The target is the type VI secretion system tube protein Hcp from a Candidatus Rokubacteria bacterium.

Target sequence: MAESIWIKVDGCKGEATDSKHTDEIDVDTWHWGLAAPIDPAGTGLSAGETTASALTVSKTFDMASPNLILFCASQKPLGKVVLTQRKRGDSPIENVKITMENAVVASVQDSGSGDGVPVTESVAFAFTGVSIEYTPQKDDGTAGAAVTAGWDFAKNQKK

Starting nanobody, numbered sequentially along the chain: QVQLVESGGGSVQAGGSLRLSCAASGYTRLILLMAWFRQAPGKGDERVAVIITLSGDTNYADSVKGRFTISQDNAKNTVYLQMNSLKPEDTALYYCASFYFTPSLQHERNWGQGTQVTVSS

All structures and binding effects here are computed predictions, not measurements.

Leu32→Val/Val50→Phe/Leu54→Phe changes the nanobody's CDR1 and CDR2. Leu32 rests on target Ala126, Leu54 lies against target Pro77 and Val104, and Val50 has no consistent partner. For this variant, the predicted strength of binding shrinks sharply. No reliable binding arrangement emerges, so contacts cannot explain the loss.

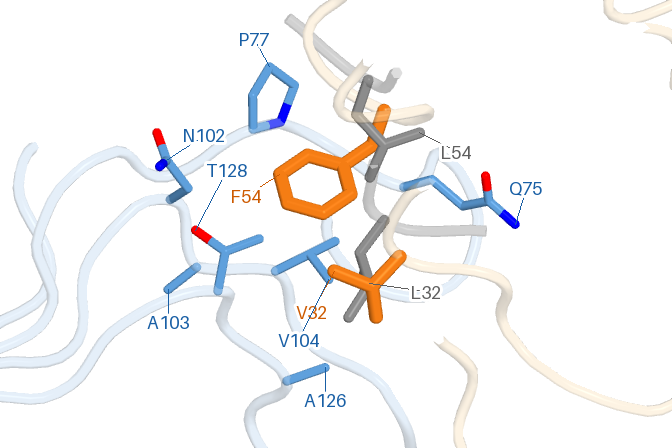
Leu54→Phe and Leu32→Val near target Pro77, Val104 and Ala126, with old side chains gray, new ones orange and target residues blue. Here and below, any dashes link polar atoms that lie close in one sampled model; the description keeps to bonds found in a majority of the models.

Gln106→Arg replaces a CDR3 residue that leans on target Ser53. By the model's reckoning, the variant is about as good a binder as the parent sequence, which stays. The arginine only grazes target Thr51, Ala52 and Ser53, suggesting that this side chain contributes little.

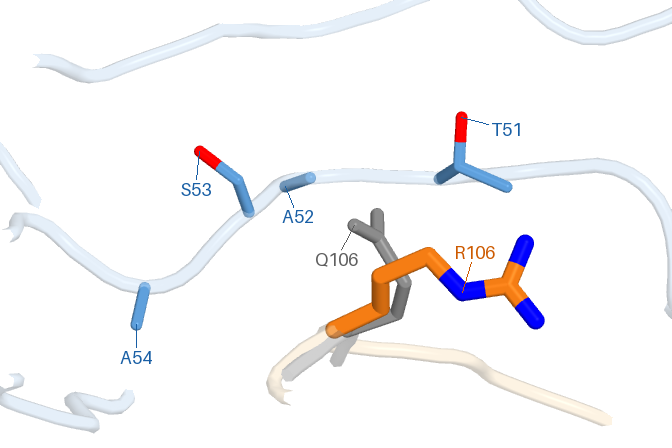
Gln106→Arg with target Thr51, Ala52, Ser53 and Ala54.

Leu30→Pro/Ser55→Met/Gln106→Arg alters all three CDRs. Leu30 touches target Val104, Gln106 touches target Ser53, and Ser55 makes no lasting contact. The predicted change in binding is a large decrease, with no dependable placement of the nanobody. Arg106 is tolerated alone, so suspicion falls on the other mutations; proline, for instance, could distort CDR1.

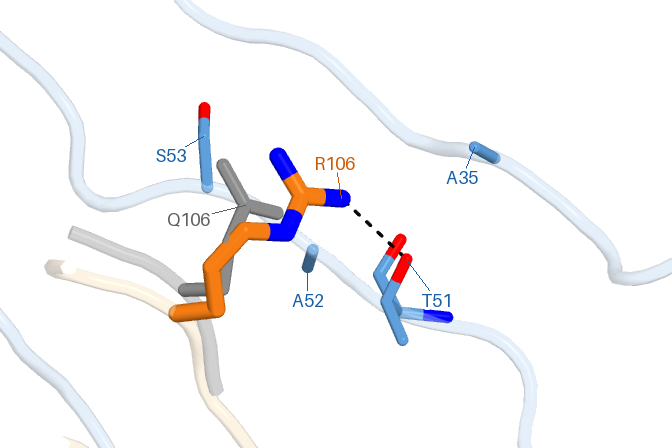
Gln106→Arg with target Thr51, Ala52 and Ser53.

Leu32→Tyr/Phe101→Val swaps two residues that meet at target Ala126, with CDR3's Phe101 also covering target Ala54 and Ala106. The computed strength of binding falls steeply. The modelled complex is too uncertain to interpret, though enlarging one side chain and shrinking the other may spoil their shared fit.

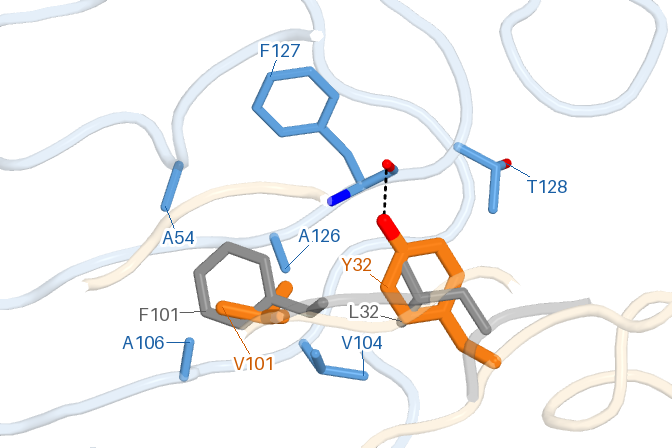
Leu32→Tyr and Phe101→Val around target Ala54, Ala106 and Ala126.

Gln106→Thr shortens the side chain beside target Ser53. The model rates this variant level with the parent sequence, which is retained. Threonine merely brushes target Ala52 and Ser53, again pointing to an undemanding position.

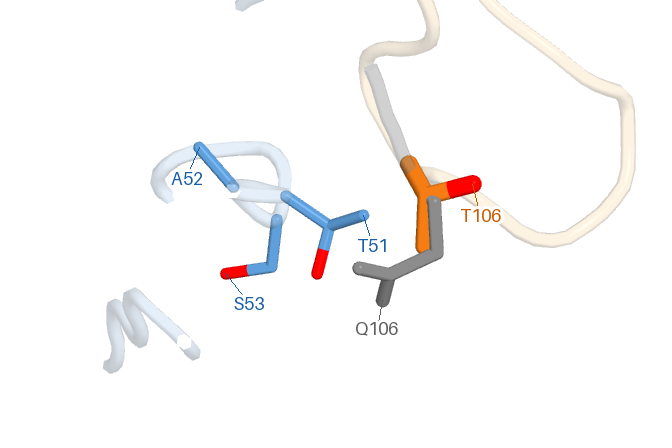
Gln106→Thr beside target Thr51, Ala52 and Ser53.

Leu54→Arg puts a long, charged side chain where leucine meets target Pro77 and Val104. The predicted change in binding is an increase, and this becomes the parent sequence. Arginine keeps both contacts, lies along target Gln75, and hydrogen-bonds to its side chain and backbone. Its aliphatic stem probably does leucine's job while its tip reaches new polar partners.

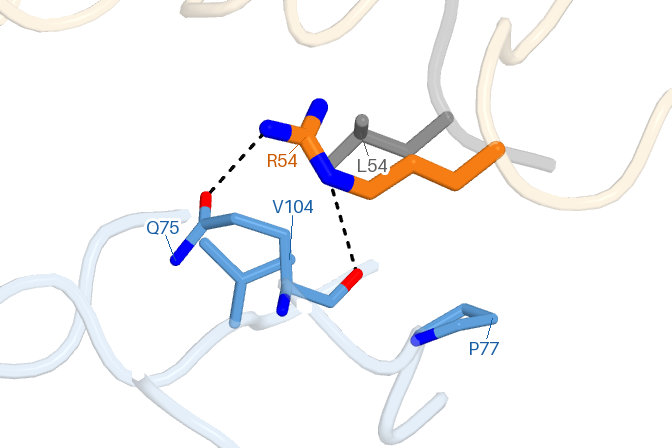
Leu54→Arg with target Gln75, Pro77 and Val104.

Leu30→Ile/Leu33→Phe changes CDR1, where Leu30 now has no regular partner and Leu33 sits against target Thr128 and Ala154. The predicted strength of binding grows, and both mutations are carried forward. Phe33 additionally reaches target Phe153, while Ile30 makes no stable contact. The nanobody shifts, bringing its framework Phe37 against target Glu49. Added aromatic packing is a plausible cause, although neither mutation is tested alone.

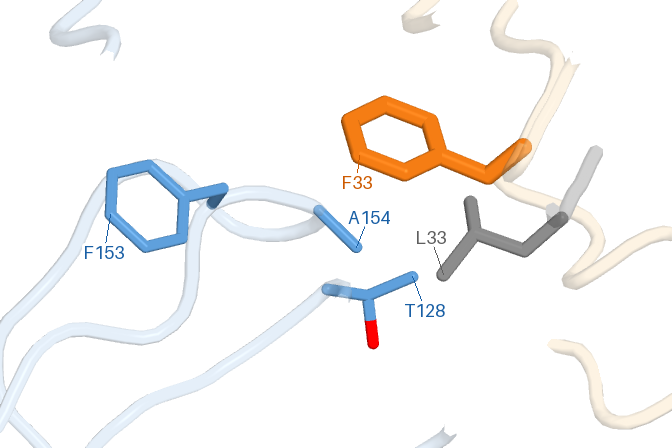
Leu33→Phe with target Thr128, Phe153 and Ala154.

Ile30→Val/Phe33→Val trims the same positions: Ile30 has no fixed partner, and Phe33 spans target Thr128, Phe153 and Ala154. By the model's reckoning, this is a much weaker binder than the parent sequence. Val33 loses target Phe153, and framework contacts with target Leu45 and Glu49 disappear. Valine seems too short to fill the ring's space.

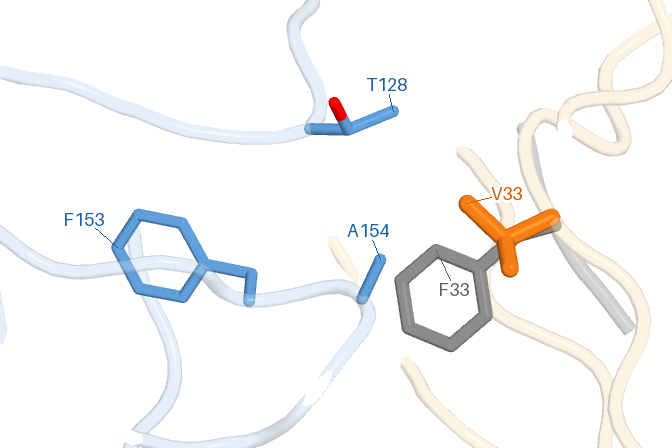
Phe33→Val with target Thr128, Phe153 and Ala154.

Asp57→Glu/His107→Met/Arg109→Phe changes CDR2 and CDR3. Asp57 has no persistent contact. His107 hydrogen-bonds to the backbone of target Ala52, Ser53 and Phe127 and rests against target Ala126. Arg109 lies on target Glu49 and Thr51, forms a salt bridge with the glutamate, and bonds to the backbone of target Thr50 and Phe153.

The computed change in binding is an increase, making this the new parent sequence. Met107 keeps the backbone-to-backbone bond with target Ala52 and nestles among target Ala52, Ser53, Ala126 and Phe127. Phe109 covers target Glu49 and Thr51, and framework Trp111 also meets that glutamate. Glu57 finds no partner. Nonpolar packing may outweigh the lost polar bonds, which must compete with water, but the mutations' separate shares are unknown.

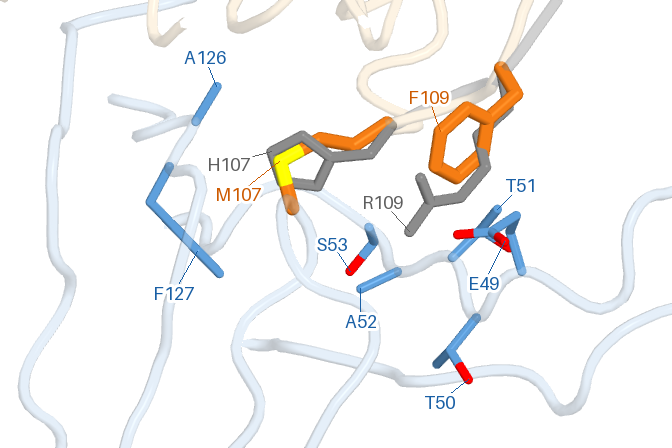
His107→Met and Arg109→Phe with target Glu49, Thr51, Ala52, Ala126 and Phe127.

Phe33→His/Arg54→Gly replaces the ring on target Thr128, Phe153 and Ala154 and the arginine bonded to target Gln75. The predicted strength of binding drops sharply. His33 retains only target Ala154, and Gly54 scarcely reaches target Pro77. Lost packing and lost hydrogen bonds could both contribute.

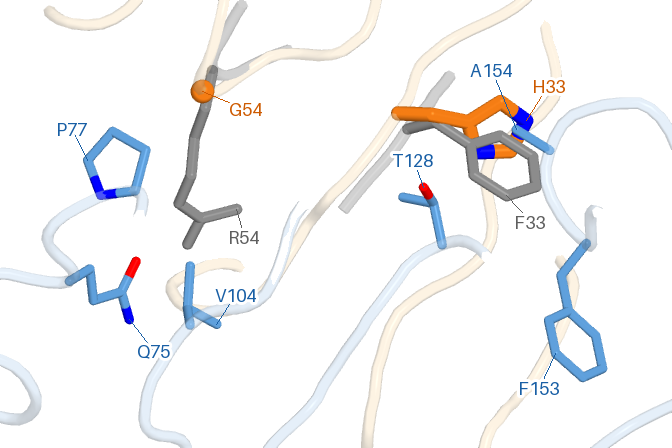
Phe33→His and Arg54→Gly with target Gln75, Pro77, Thr128, Phe153 and Ala154.

Phe101→Tyr adds a hydroxyl to the ring touching target Gln75, Ala106 and Ala126. The model judges this variant a weaker binder than the parent sequence. Tyrosine keeps target Ala126 but trades the other partners for target Ser53 and Ala54, while nanobody Leu32 loses its contact. The hydroxyl gains no hydrogen bond to the target and probably displaces the ring from a nonpolar seat.

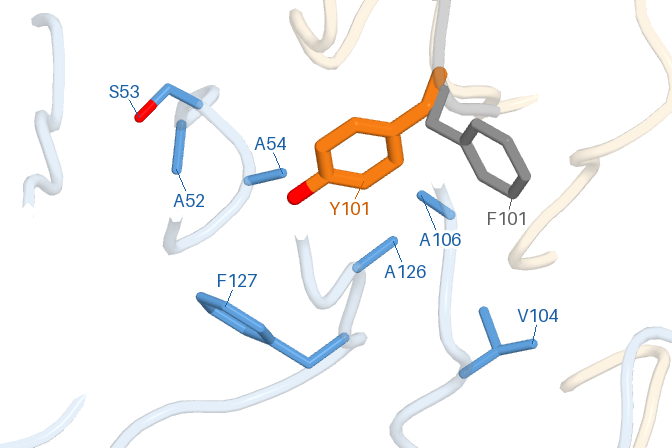
Phe101→Tyr with target Ser53, Ala54, Ala106 and Ala126.

Arg29→Tyr/Leu32→Ile changes CDR1, where Arg29 hydrogen-bonds to the backbone of target Ala73 and Leu32 rests on target Ala126. The predicted change in binding is a decrease. Tyr29 holds no steady contact, while Ile32 touches target Ala126 and Thr128. Either the missing bond or isoleucine's different branching could be responsible.

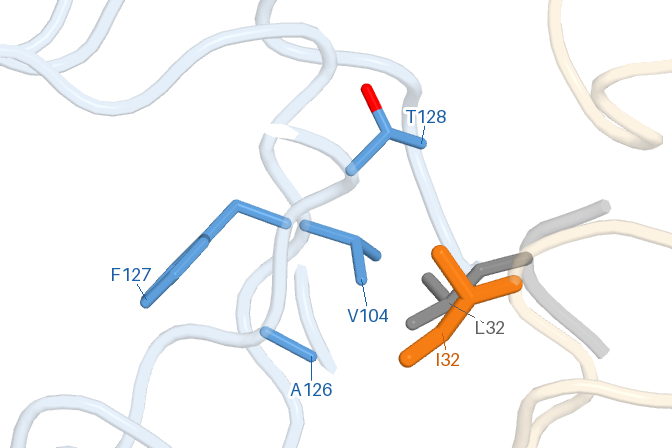
Leu32→Ile with target Val104, Ala126, Phe127 and Thr128.

Phe33→Trp/Arg54→Tyr/Phe99→Val alters both rings that touch target Phe153, along with the arginine on target Gln75. The modelled strength of binding declines. Trp33 keeps phenylalanine's partners, and Tyr54 exchanges target Gln75 for backbone bonds to target Gly79, Asn102 and Ala103. Val99, in CDR3, loses steady contact with the target. The new bonds apparently do not make up for what is surrendered.

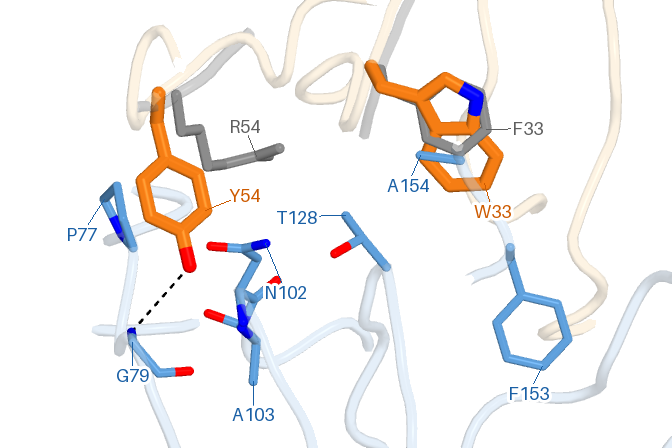
Arg54→Tyr and Phe33→Trp with target Gly79, Asn102, Ala103, Thr128 and Phe153.

Phe33→Leu/Arg54→Leu/Met107→His restores starting residues at the positions facing target Phe153, Gln75 and Phe127, respectively. By the model's reckoning, the variant binds far more weakly than the parent sequence. The nanobody shifts, leaving Leu33 with only target Ala154 and Leu54 with only target Val104. His107 regains bonds to the backbone of target Ala52 and Phe127, seemingly too little to compensate.

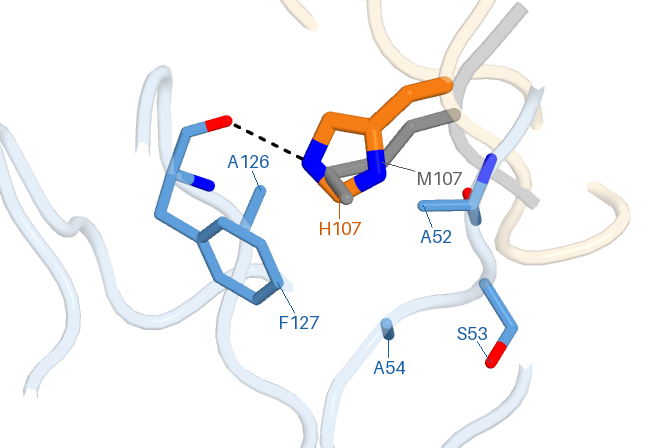
Met107→His with target Ala52, Ser53, Ala126 and Phe127.

Leu32→Glu/Phe99→Tyr/Phe109→Tyr adds polarity where Leu32 meets target Ala126, Phe99 meets target Phe153, and Phe109 covers target Glu49 and Thr51. The computed change in binding is a large decrease. Both tyrosines keep the old contacts, whereas Glu32 only skims target Val104, Ala126 and Thr128. An unpaired charge on this largely nonpolar patch is a likely cost, though it is not isolated here.

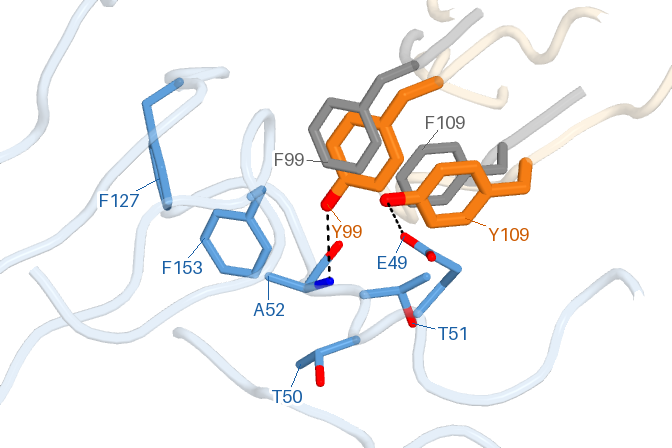
Phe109→Tyr and Phe99→Tyr with target Glu49, Thr51 and Phe153.

Leu32→Met lengthens the side chain on target Ala126. The predicted strength of binding shrinks greatly. Methionine also reaches target Val104, Phe127 and Thr128, but framework Phe37 and Asp45 lose contacts with the target loop containing Ala47. Leucine's particular shape may let the whole nanobody seat properly, so touching more residues locally need not help.

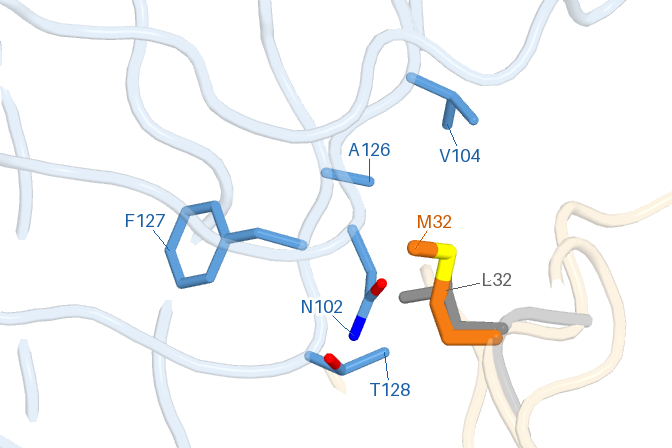
Leu32→Met with target Val104, Ala126, Phe127 and Thr128.

Val50→Met/Phe101→Glu/Gln106→Val changes residues touching, in turn, target Ala154, the target patch around Ala106 and Ala126, and target Ser53. The model ranks this variant a far weaker binder than the parent sequence. Met50 keeps its partner, but Glu101 and Val106 make only glancing contacts and the nanobody moves. Since position 106 tolerates other substitutions, replacing Phe101 with a charge is the more plausible problem.

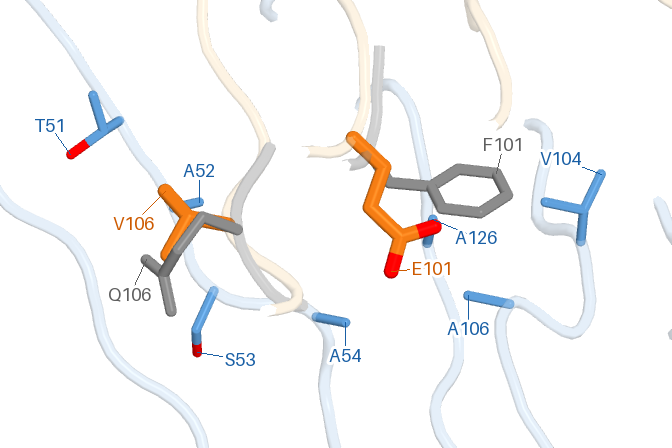
Phe101→Glu and Gln106→Val with target Ser53, Ala54, Ala106 and Ala126.

Leu105→Met/Phe109→Trp changes CDR3. Leu105 pairs its backbone with target Ala54 and lies on target Ser107 and Ala124, while Phe109 covers target Glu49 and Thr51. The predicted change in binding is a decrease. Met105 keeps the backbone bond but loses target Ala124; Trp109 bonds to the backbone of target Thr50 but loses target Thr51. Poorer packing at either site could explain the result.

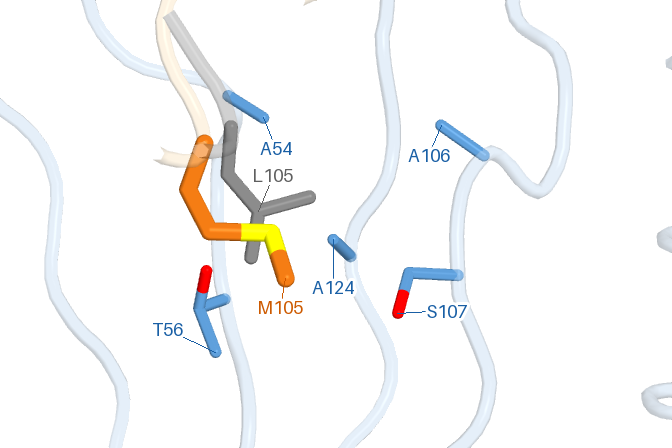
Leu105→Met with target Ala54, Ser107 and Ala124.

The best design carries Leu30→Ile/Leu33→Phe/Leu54→Arg/Asp57→Glu/His107→Met/Arg109→Phe. It is predicted to bind far better than the starting nanobody, with a confidently modelled interface.

Final sequence: QVQLVESGGGSVQAGGSLRLSCAASGYTRIILFMAWFRQAPGKGDERVAVIITRSGETNYADSVKGRFTISQDNAKNTVYLQMNSLKPEDTALYYCASFYFTPSLQMEFNWGQGTQVTVSS

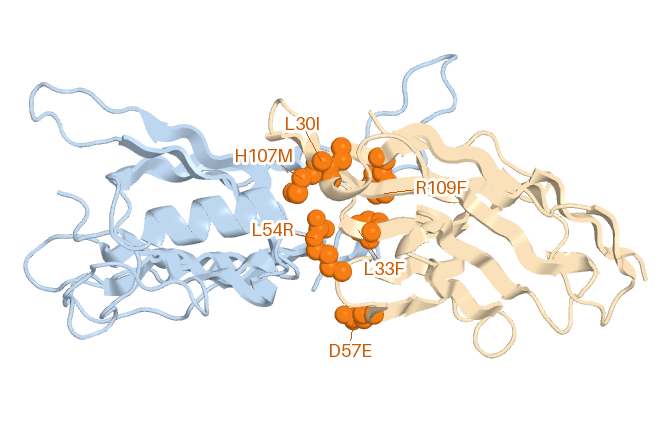
The final complex, with the target pale blue, the nanobody pale orange and side chains that differ from the start as orange spheres.

Against this target, the predictions favor well-fitted nonpolar side chains edged by hydrogen bonds. At the centre, they favor nanobody Leu32 and Phe101 over target Ala126, and nanobody Phe33 and Phe99 against target Phe153. In CDR3, Leu105 and Met107 combine packing with backbone bonds to target Ala54 and Ala52, while Phe109 covers target Glu49 and Thr51. At the edge, nanobody position 54 suits arginine, long enough to lie across target Pro77 and Val104 and bond to target Gln75. This is the only gain traced to a single mutation. Nanobody Arg29, bonded to target Ala73, also seems worth keeping, whereas position 106 accepts arginine or threonine.

The predictions disfavor even the mild mutations Leu32→Met and Phe101→Tyr. Evidence from combined mutations also argues against charges at those positions and smaller side chains at nanobody positions 33 and 99. Many variants with weaker predicted binding lose framework contacts with target Ala47 or Glu49, so a local gain is best avoided if it unsettles that part of the interface.